The surface covered by the nanobody in this study lay on an anti-sigma factor antagonist from Streptomyces. It was formed by two helical stretches and their adjoining loops, where leucine, valine, alanine and cysteine side chains lay among arginines, a histidine and an aspartate.

Target sequence: MSKTRTRSVPHPTEQPVRGATVLELRGEVDLARVPSLSARLDTLTAHGQPDLILDLRHVSFIDCAGLGVLCRARNRTLARQGRLRLVSDSGRFLRVLRHAGLSGVFEVHPHLPAGPTLTTATG

Starting nanobody: QLQLVESGGGLVQAGGSMRLSCAASRNIVGFIMGWHRQAPGKQRELVAKILADFTLYADSVKGRFTISRDNTKNTVYLQMNSLKVEDTAVYYCAAFDLGEITKYWGQGTQVTVSS

Computed backbone of the complex, before any changes:
């Protein structure tokens, strides 16, 4: 039996974008979430020159502890000559950053950057 | 309301060290705490900021100044080492409440660095 249906469905979320790792966050980024999120970000920023994109477009709330996790990831990334980008088009989030005195601390984009989407092709 | 009271300022020789303290009137865990300074004839500028366990510094003070906090004493510190004449300023403690989008300032403490 050799018939195998070729999968044409594009890869879903969590694919790299041109050598960057995209991590989508959803909902609340608060004190309760800090241990798991910190551990994940520490792993993603532990080696090489990390190239990390945090997609915050579906984040509904962030507190001081959550901002601290983002700052830790930034500091770890820069210490290794990497790049951290945040994706958010939220006026509320941008105001939070401005009032917290963090304008210009993060590289923030309204959309995911243009880059290759991994596309499975049969040749 | 949050009240902030700075202490520890004064006169110090260039190359010396000084530690500033900022006592808060209540629990500071939910606040972003920081130090700013204003030299004569200049705008107030950020010196250091602490968010939970993470710290950020102005480039002009990196490696020389350290911000820390003691939540059990509701106090924030600024350890200033290798002081330079250009560090002369009034230093202000600041607290920022993300929930209320409100800043609180202390009265300031003078630091004068003499050669």
């Amino acid at each position: 039996m050799s018939k195998t249906r070729t999968r044409s469905v594009p890869h879903p979320t969590e694919q790299p974008v041109r050598g960057a790792t995209v991590l989508e966050l959803r909902g609340e980024v608060d004190l309760a979430r800090v241990p798991s999120l910190s551990a994940r970000l520490d792993t993603l920023t532990a080696h090489g020159q990390p190239d990390l994109i945090l997609d915050l477009r579906h984040v509904s709330f962030i507190d001081c502890a959550g901002l601290g996790v983002l700052c830790r990831a930034r500091n770890r990334t820069l210490a290794r000559q990497g790049r951290l980008r945040l994706v958010s088009d939220s006026g509320r989030f941008l105001r939070v950053l401005r009032h917290a005195g963090l304008s210009g601390v993060f590289e923030v984009h309204p959309h995911l950057p243009a880059g290759p989407t991994l596309t499975t092709a049969t040749g | 309301q949050l009240q902030l009271v700075e202490s520890g300022g004064g006169l110090v020789q260039a190359g010396g060290s000084m530690r500033l303290s900022c006592a808060a009137s209540r629990n500071i865990v939910g606040f972003i705490m920081g130090w700013h300074r204003q030299a004569p004839g200049k705008q107030r500028e950020l010196v250091a900021k602490i968010l939970a366990d993470f710290t950020l510094y102005a480039d002009s003070v990196k490696g020389r100044f350290t911000i820390s906090r003691d939540n059990t004493k509701n106090t924030v510190y600024l350890q200033m080492n290798s002081l330079k004449v250009e560090d002369t300023a009034v230093y202000y403690c600041a607290a920022f409440d993300l929930g209320e989008i409100t800043k609180y300032w202390g009265q300031g403490t003078q630091v004068t660095v003499s050669s």

Every structure here was computed, and every judgment of binding was drawn from those structures without any measurement. A script chose the mutations, and each variant was compared with the reference, the best design up to that point. Residues are numbered sequentially along each chain, without an antibody numbering scheme. All mutations lay in the binder's complementarity-determining regions, the loops CDR1, CDR2 and CDR3.

## Variant 1: Ala52Gly

Ala52Gly removed a methyl group from CDR2. The starting design could not be placed reliably on the target, so the partners of Ala52, like those of all its residues, were unknown. Predicted binding was essentially unchanged. Gly52 grazed target Cys64, but the methyl group seemed to matter little, and the starting design remained the reference.

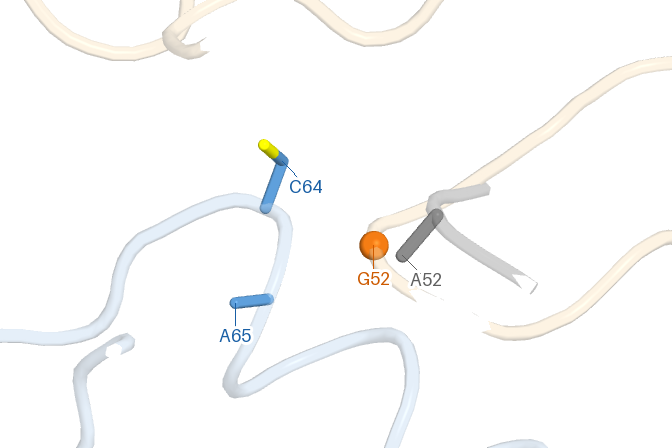
Ala52Gly is shown with target Cys64 and Ala65; close-ups have the old side chain in gray, the new one in orange and target residues in blue. These views use one predicted model apiece and draw its polar contacts as dashes; a bond that most other predictions lack is treated as absent in the text.

## Variant 2: Ile32Val/Phe54Val

Two hydrophobic residues without known partners, Ile32 in CDR1 and Phe54 in CDR2, were both reduced to valine. The predicted effect was neutral, and neither mutation was kept. The binder's position stayed uncertain, so the result said little about what either side chain might do in a formed interface.

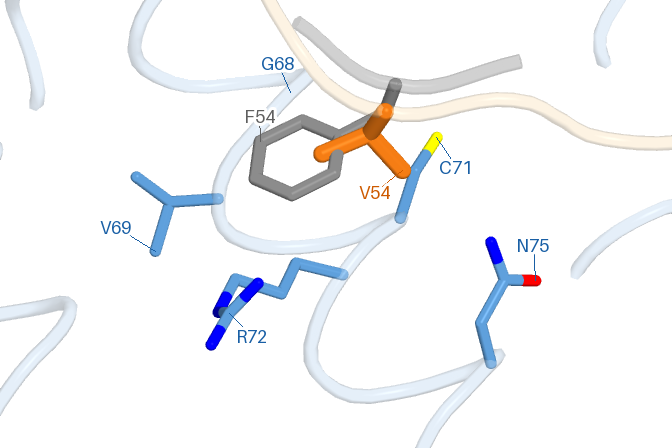
Phe54Val is shown with target Gly68, Cys71, Arg72 and Asn75.

## Variant 3: Phe54Asp/Leu56Arg

Opposite charges replaced Phe54 and Leu56 of CDR2, whose contacts were undefined. This variant was predicted to bind more weakly and was dropped. No reliable complex emerged. Charged groups are costly to remove from water, which may have contributed, but the two mutations could not be judged separately.

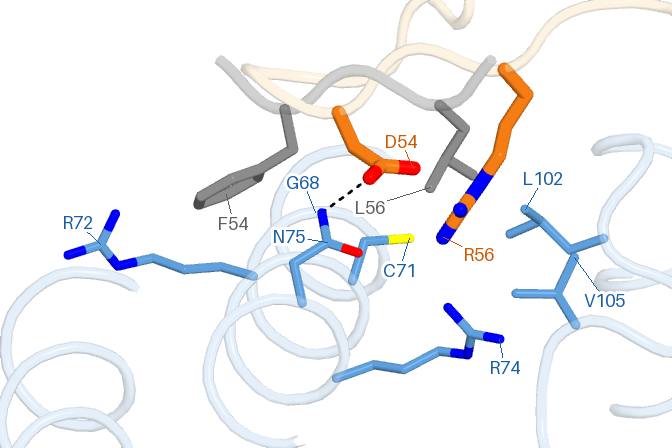
Phe54Asp/Leu56Arg appears with target Cys71, Arg72, Arg74, Asn75 and Val105.

## Variant 4: Leu51Tyr/Leu56Asp

In the same unplaced loop, Leu51 became a bulkier tyrosine and Leu56 an aspartate. By the model, the variant was less likely to bind than the starting design. Its orientation was also unresolved, leaving no contacts to show whether the ring or the charge was responsible.

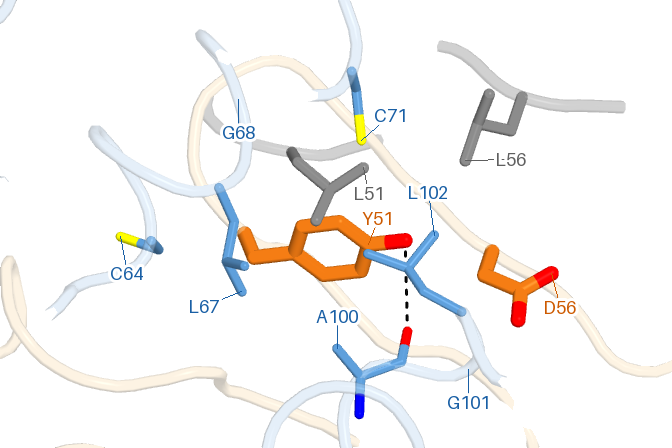
Leu51Tyr/Leu56Asp is drawn with target Cys64, Leu67, Gly68, Cys71 and Leu102.

## Variant 5: Leu98Arg/Lys103Arg

Arginine replaced both Leu98 and Lys103 in CDR3, neither of which had assignable contacts. The predicted effect was negative, and the reference stood. The model again found no dependable arrangement. Position 98 underwent the greater chemical change, from hydrophobic to charged, making it the likelier cause, although it was not isolated.

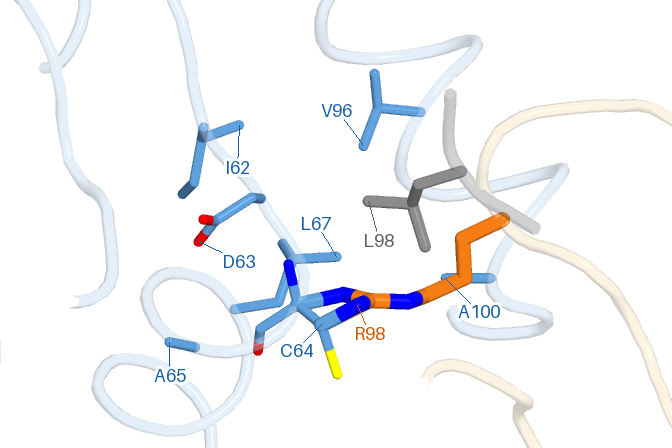
Leu98Arg is shown with target Asp63, Cys64, Leu67 and Val96.

## Variant 6: Lys103Gln

Lys103Gln exchanged a CDR3 charge of unknown role for a neutral amide. The variant was about as likely to bind as the reference, by the model, and was not retained. Gln103 made no lasting contact with the target, which suggested a position outside the core of the interface.

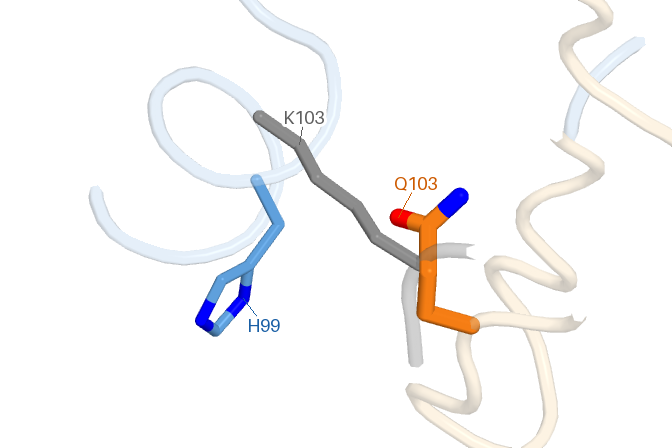
Lys103Gln appears with target His99.

## Variant 7: Phe54Asp/Phe96Ile

Two aromatic rings with no established partners were removed, Phe54 of CDR2 giving way to aspartate and Phe96 of CDR3 to isoleucine. The pair was predicted to destabilize the complex and was discarded. No trustworthy contacts resulted. Both variants carrying Asp54 had now fared poorly, hinting that a carboxylate was unwelcome there, though each included a second mutation.

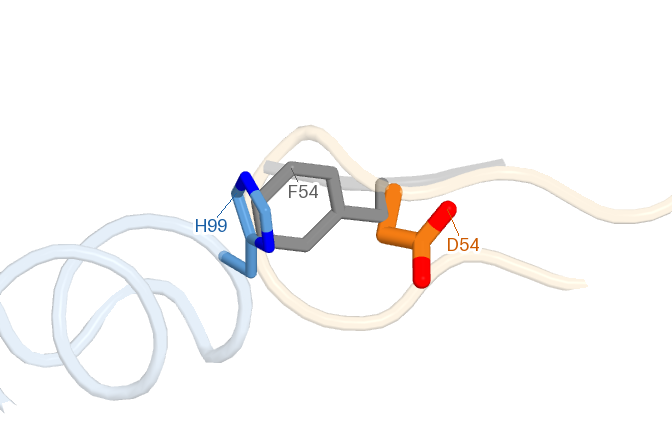
Phe54Asp is shown with target His99, the old binder laid onto the new pose.

## Variant 8: Leu56Lys/Ile101Val

Leu56 in CDR2 became lysine and Ile101 in CDR3 became valine; neither had a defined place on the target. Weaker binding was predicted, so the starting design was kept. With the variant's placement also doubtful, the structure could not distinguish the effect of added charge from that of a shortened side chain.

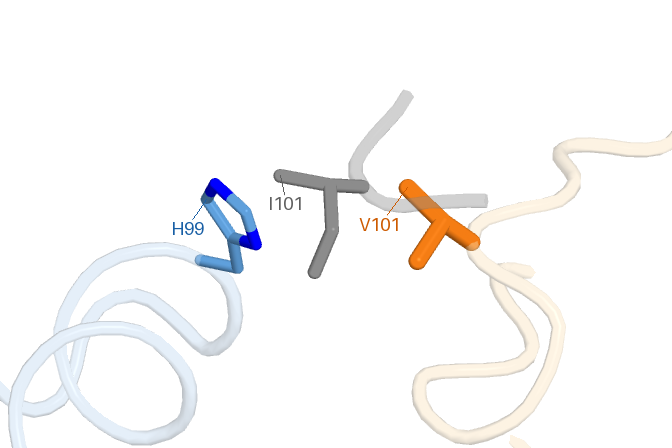
Ile101Val is drawn with target His99.

## Variant 9: Leu98Val

Leu98Val shortened a CDR3 side chain, its partners still unknown, by one carbon. The variant was predicted to bind far more tightly and became the reference.

The binder now took up a defined position, with Val98 resting against target Asp63, Cys64 and Leu67. Valine remains hydrophobic but branches closer to the backbone than leucine and restricts it more. It may have fitted a space too shallow for leucine, or steadied the loop in a suitable shape. Either reading agreed with the poor showing of the variant carrying long, flexible Arg98.

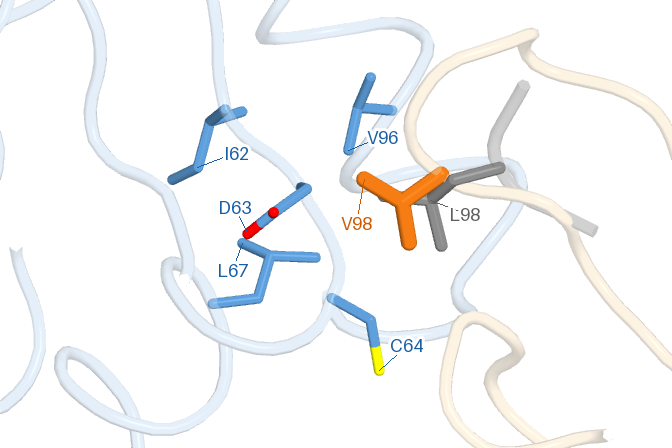
Leu98Val is shown with target Ile62, Asp63, Cys64, Leu67 and Val96.

## Variant 10: Ile32Leu/Leu56Ile

Two binder residues were exchanged for their isomers: Ile32, which lay against target Ala100, and Leu56, which brushed target Gly101 and Val105. Predicted binding hardly moved, and the reference was unchanged. Leu32 still met Ala100, while Ile56 settled more closely against Val105. The branching of these side chains apparently mattered little.

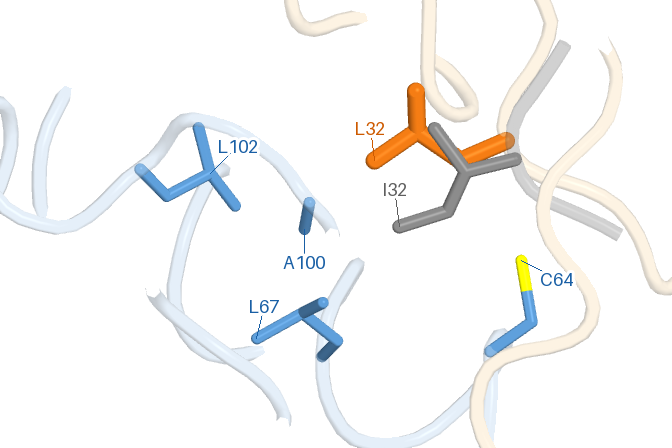
Ile32Leu appears with target Cys64, Leu67, Ala100 and Leu102.

## Variant 11: Phe54Leu/Gly99Tyr

Phe54Leu removed a ring that contacted target Cys71, Asn75 and Val105. Gly99Tyr added one in CDR3, where glycine had made a backbone hydrogen bond to target Arg92. The predicted effect was strongly negative, and both were rejected.

Leu54 retained only Cys71, and Tyr99 met target Phe61 but lacked the hydrogen bond. Binder Ile101 lost its packing against target Arg92 and Val96, although binder Ala52 gained target Gly68 and binder Val98 gained target Val96 and Ala100. The tyrosine may have displaced CDR3, but the reduced contact at position 54 was also a plausible cause.

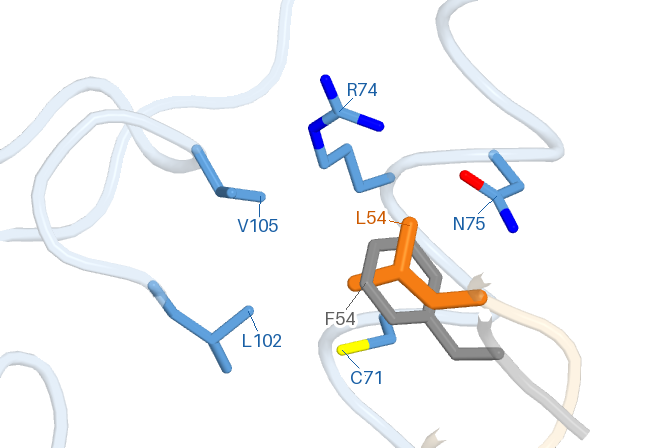
Phe54Leu is drawn with target Cys71, Arg74, Asn75, Leu102 and Val105.

## Variant 12: Leu51Ile/Leu56Glu

Isoleucine replaced Leu51, which had lain across target Cys64, Leu67, Gly68 and Cys71. Glutamate replaced Leu56, in light contact with target Gly101 and Val105. Together they were predicted to stabilize the complex, and both were carried forward.

Ile51 now leaned on target Leu102, Glu56 had no persistent partner, and binder Phe96 lost contact with target Ala100. These contacts did not explain the gain. Isoleucine may have seated the loop better, or glutamate may have suited a largely exposed position.

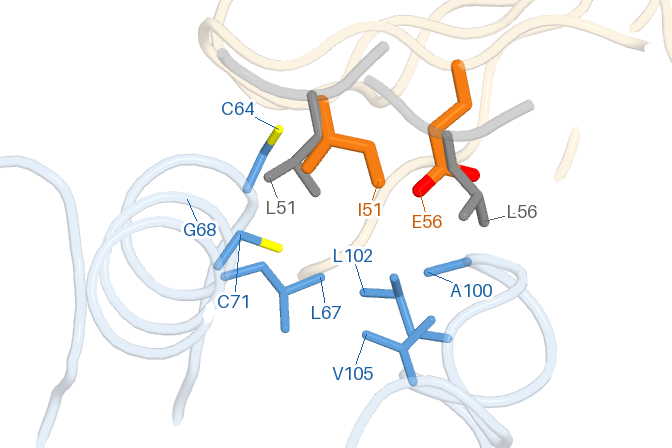
Leu51Ile/Leu56Glu is shown with target Cys64, Leu67, Gly68, Cys71, Leu102 and Val105.

## Variant 13: Gly99Ala

Gly99Ala added a methyl group at the site of the backbone hydrogen bond to target Arg92. The model indicated no appreciable change in binding, and glycine stayed. Ala99 preserved the bond and reached target Phe61, while binder Phe96 regained target Ala100. Set beside the Tyr99 variant, this suggested room for a small side chain and little reward for touching Phe61.

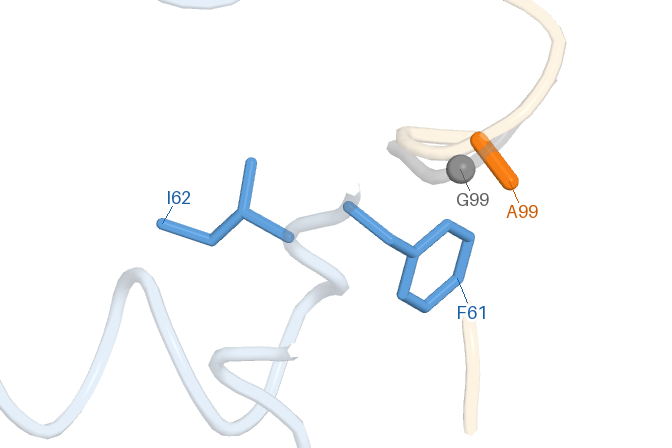
Gly99Ala appears with target Phe61 and Ile62.

## Variant 14: Gly30Met

Methionine replaced Gly30 of CDR1, which had only skimmed target Cys64. The predicted effect was neutral, and the mutation was not adopted. Met30 lay against target Asp63, and binder Phe96 again recovered target Ala100. A flexible nonpolar chain beside a charged residue probably offered little favorable burial.

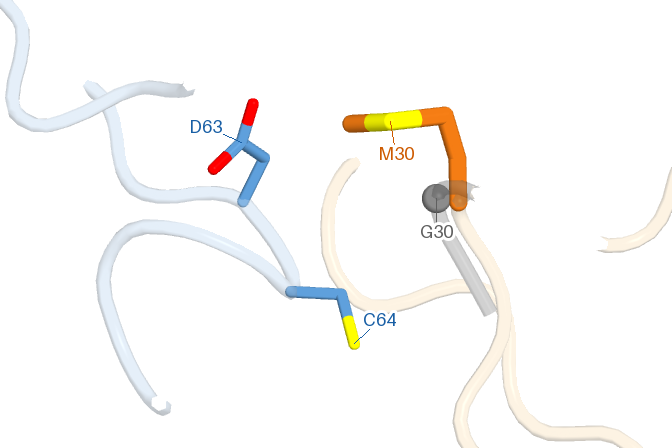
Gly30Met is drawn with target Asp63 and Cys64.

## Variant 15: Ile101Thr

Ile101Thr put a smaller, hydroxyl-bearing residue where isoleucine had nestled among target Arg92, Val96 and His99. The variant was predicted to bind much more weakly and was set aside.

Thr101 kept only a glancing contact with Val96. Because threonine branches at the same carbon as isoleucine, the loss probably reflected reduced size and greater polarity. Arginine and histidine, although polar, offer a methylene chain and a ring face against which a hydrocarbon side chain can pack.

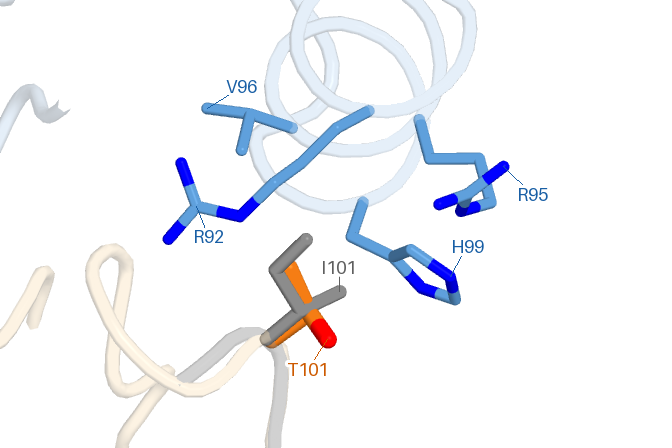
Ile101Thr is shown with target Arg92, Arg95, Val96 and His99.

## Variant 16: Ile32Arg/Phe54Pro

Arginine replaced Ile32, which touched target Ala100, and proline replaced Phe54, which in this reference rested on target Cys71. By the model, the variant was far less likely to bind, and it was not kept. It could no longer be positioned with confidence. A long charged residue beside a nonpolar patch could have been responsible, as could proline's loss of aromatic surface and constraint on the CDR2 backbone.

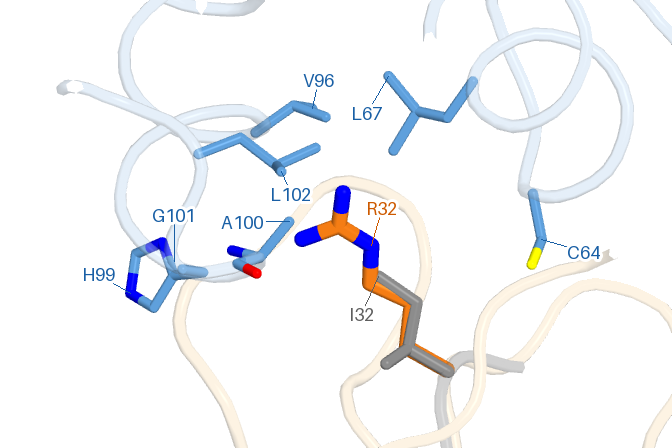
Ile32Arg appears with target Leu67, Val96, His99, Ala100 and Leu102, the variant laid onto the earlier design's pose.

## Variant 17: Phe31Leu/Ala52Gly

Phe31Leu in CDR1 and Ala52Gly in CDR2 trimmed two residues that lightly touched target Cys64, with Ala52 also grazing target Gly68. Tighter binding was predicted, and this variant became the reference.

Both new residues still only brushed Cys64, and Gly52 also skimmed target Ala65. Elsewhere, binder Ile51, Phe54 and Phe96 gained contacts with target Gly68, Asn75 and Ala100, respectively, while binder Ile32 lost Ala100. Less bulk at the margin may have let neighboring residues settle closer. Ala52Gly alone had been neutral, but in the starting design, so neither mutation could be given sole credit.

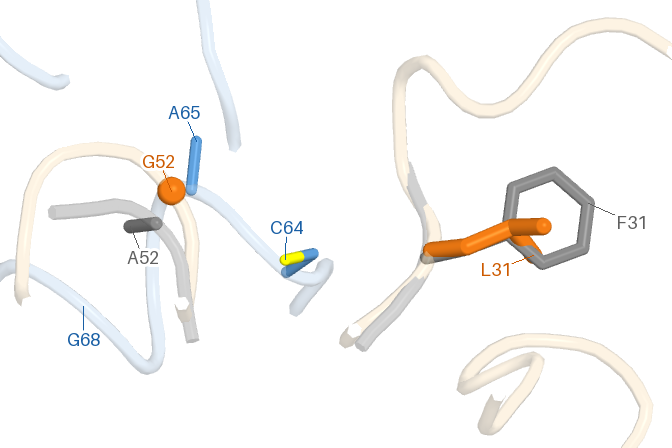
Phe31Leu/Ala52Gly is drawn with target Cys64, Ala65 and Gly68.

## Variant 18: Ile101Trp/Lys103Thr

Tryptophan replaced Ile101, by now in contact with target Arg92, Arg95, Val96 and His99, and threonine replaced Lys103, which just reached His99. The pair was predicted to destabilize the complex severely and was rejected.

Trp101 kept Val96 and His99 but lost both arginines, and Thr103 had no stable partner. CDR2 contacts shifted too: binder Asp53 formed a salt bridge with target Arg72, binder Ile51 lost target Gly68, and binder Phe54 traded target Gly68 and Arg72 for Leu102. Since glutamine had earlier been tolerated at position 103, the large indole was the likelier cause, perhaps by tilting the binder.

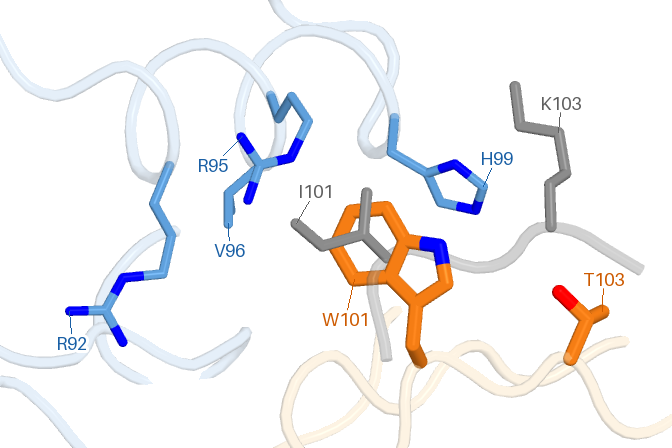
Ile101Trp/Lys103Thr is shown with target Arg92, Arg95, Val96 and His99.

## The resulting design

The best design was variant 17, which carried Phe31Leu/Leu51Ile/Ala52Gly/Leu56Glu/Leu98Val. It was predicted to bind far more tightly than the starting nanobody, although its interface was modelled with only moderate confidence.

Final sequence: QLQLVESGGGLVQAGGSMRLSCAASRNIVGLIMGWHRQAPGKQRELVAKIIGDFTEYADSVKGRFTISRDNTKNTVYLQMNSLKVEDTAVYYCAAFDVGEITKYWGQGTQVTVSS

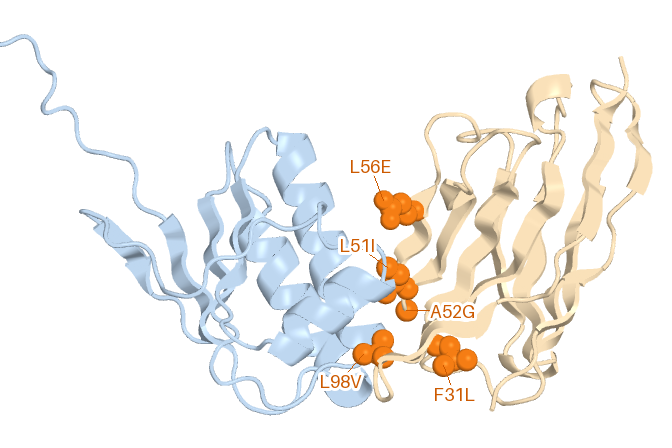
The whole final complex is shown with the target in pale blue, the binder in pale orange and the side chains that differ from the start as orange spheres.

Against this target, the predictions favored closely fitted hydrophobic side chains, with the clearest evidence in CDR3. Binder position 98 was best served by a compact valine, against target Asp63, Cys64, Leu67 and Val96, and position 101 by isoleucine, against target Arg92, Arg95, Val96 and His99. Glycine or alanine at binder position 99 preserved the backbone hydrogen bond to target Arg92, and the ring of binder Phe96 covered target Val96, His99 and Ala100.

In CDR2, where most evidence came from paired mutations, the favored design placed Ile51 against target Leu67, Gly68 and Leu102, and aromatic Phe54 across target Gly68, Cys71, Arg72 and Asn75. Binder Lys49, never varied, hydrogen-bonded to the backbone of target Ala100 and Gly101. At the binder's margins, the predictions accommodated smaller residues at 31 and 52 and a glutamate at 56.

The predictions argued most directly against leucine at binder position 98 and a small polar residue at 101. Less certainly, they disfavored large rings at 51, 99 and 101, charges at 32, 54 and 98, and loss of the ring at 54 once the interface had formed. New contacts at the edge, even a salt bridge, did not make up for disturbed packing at the center in these models.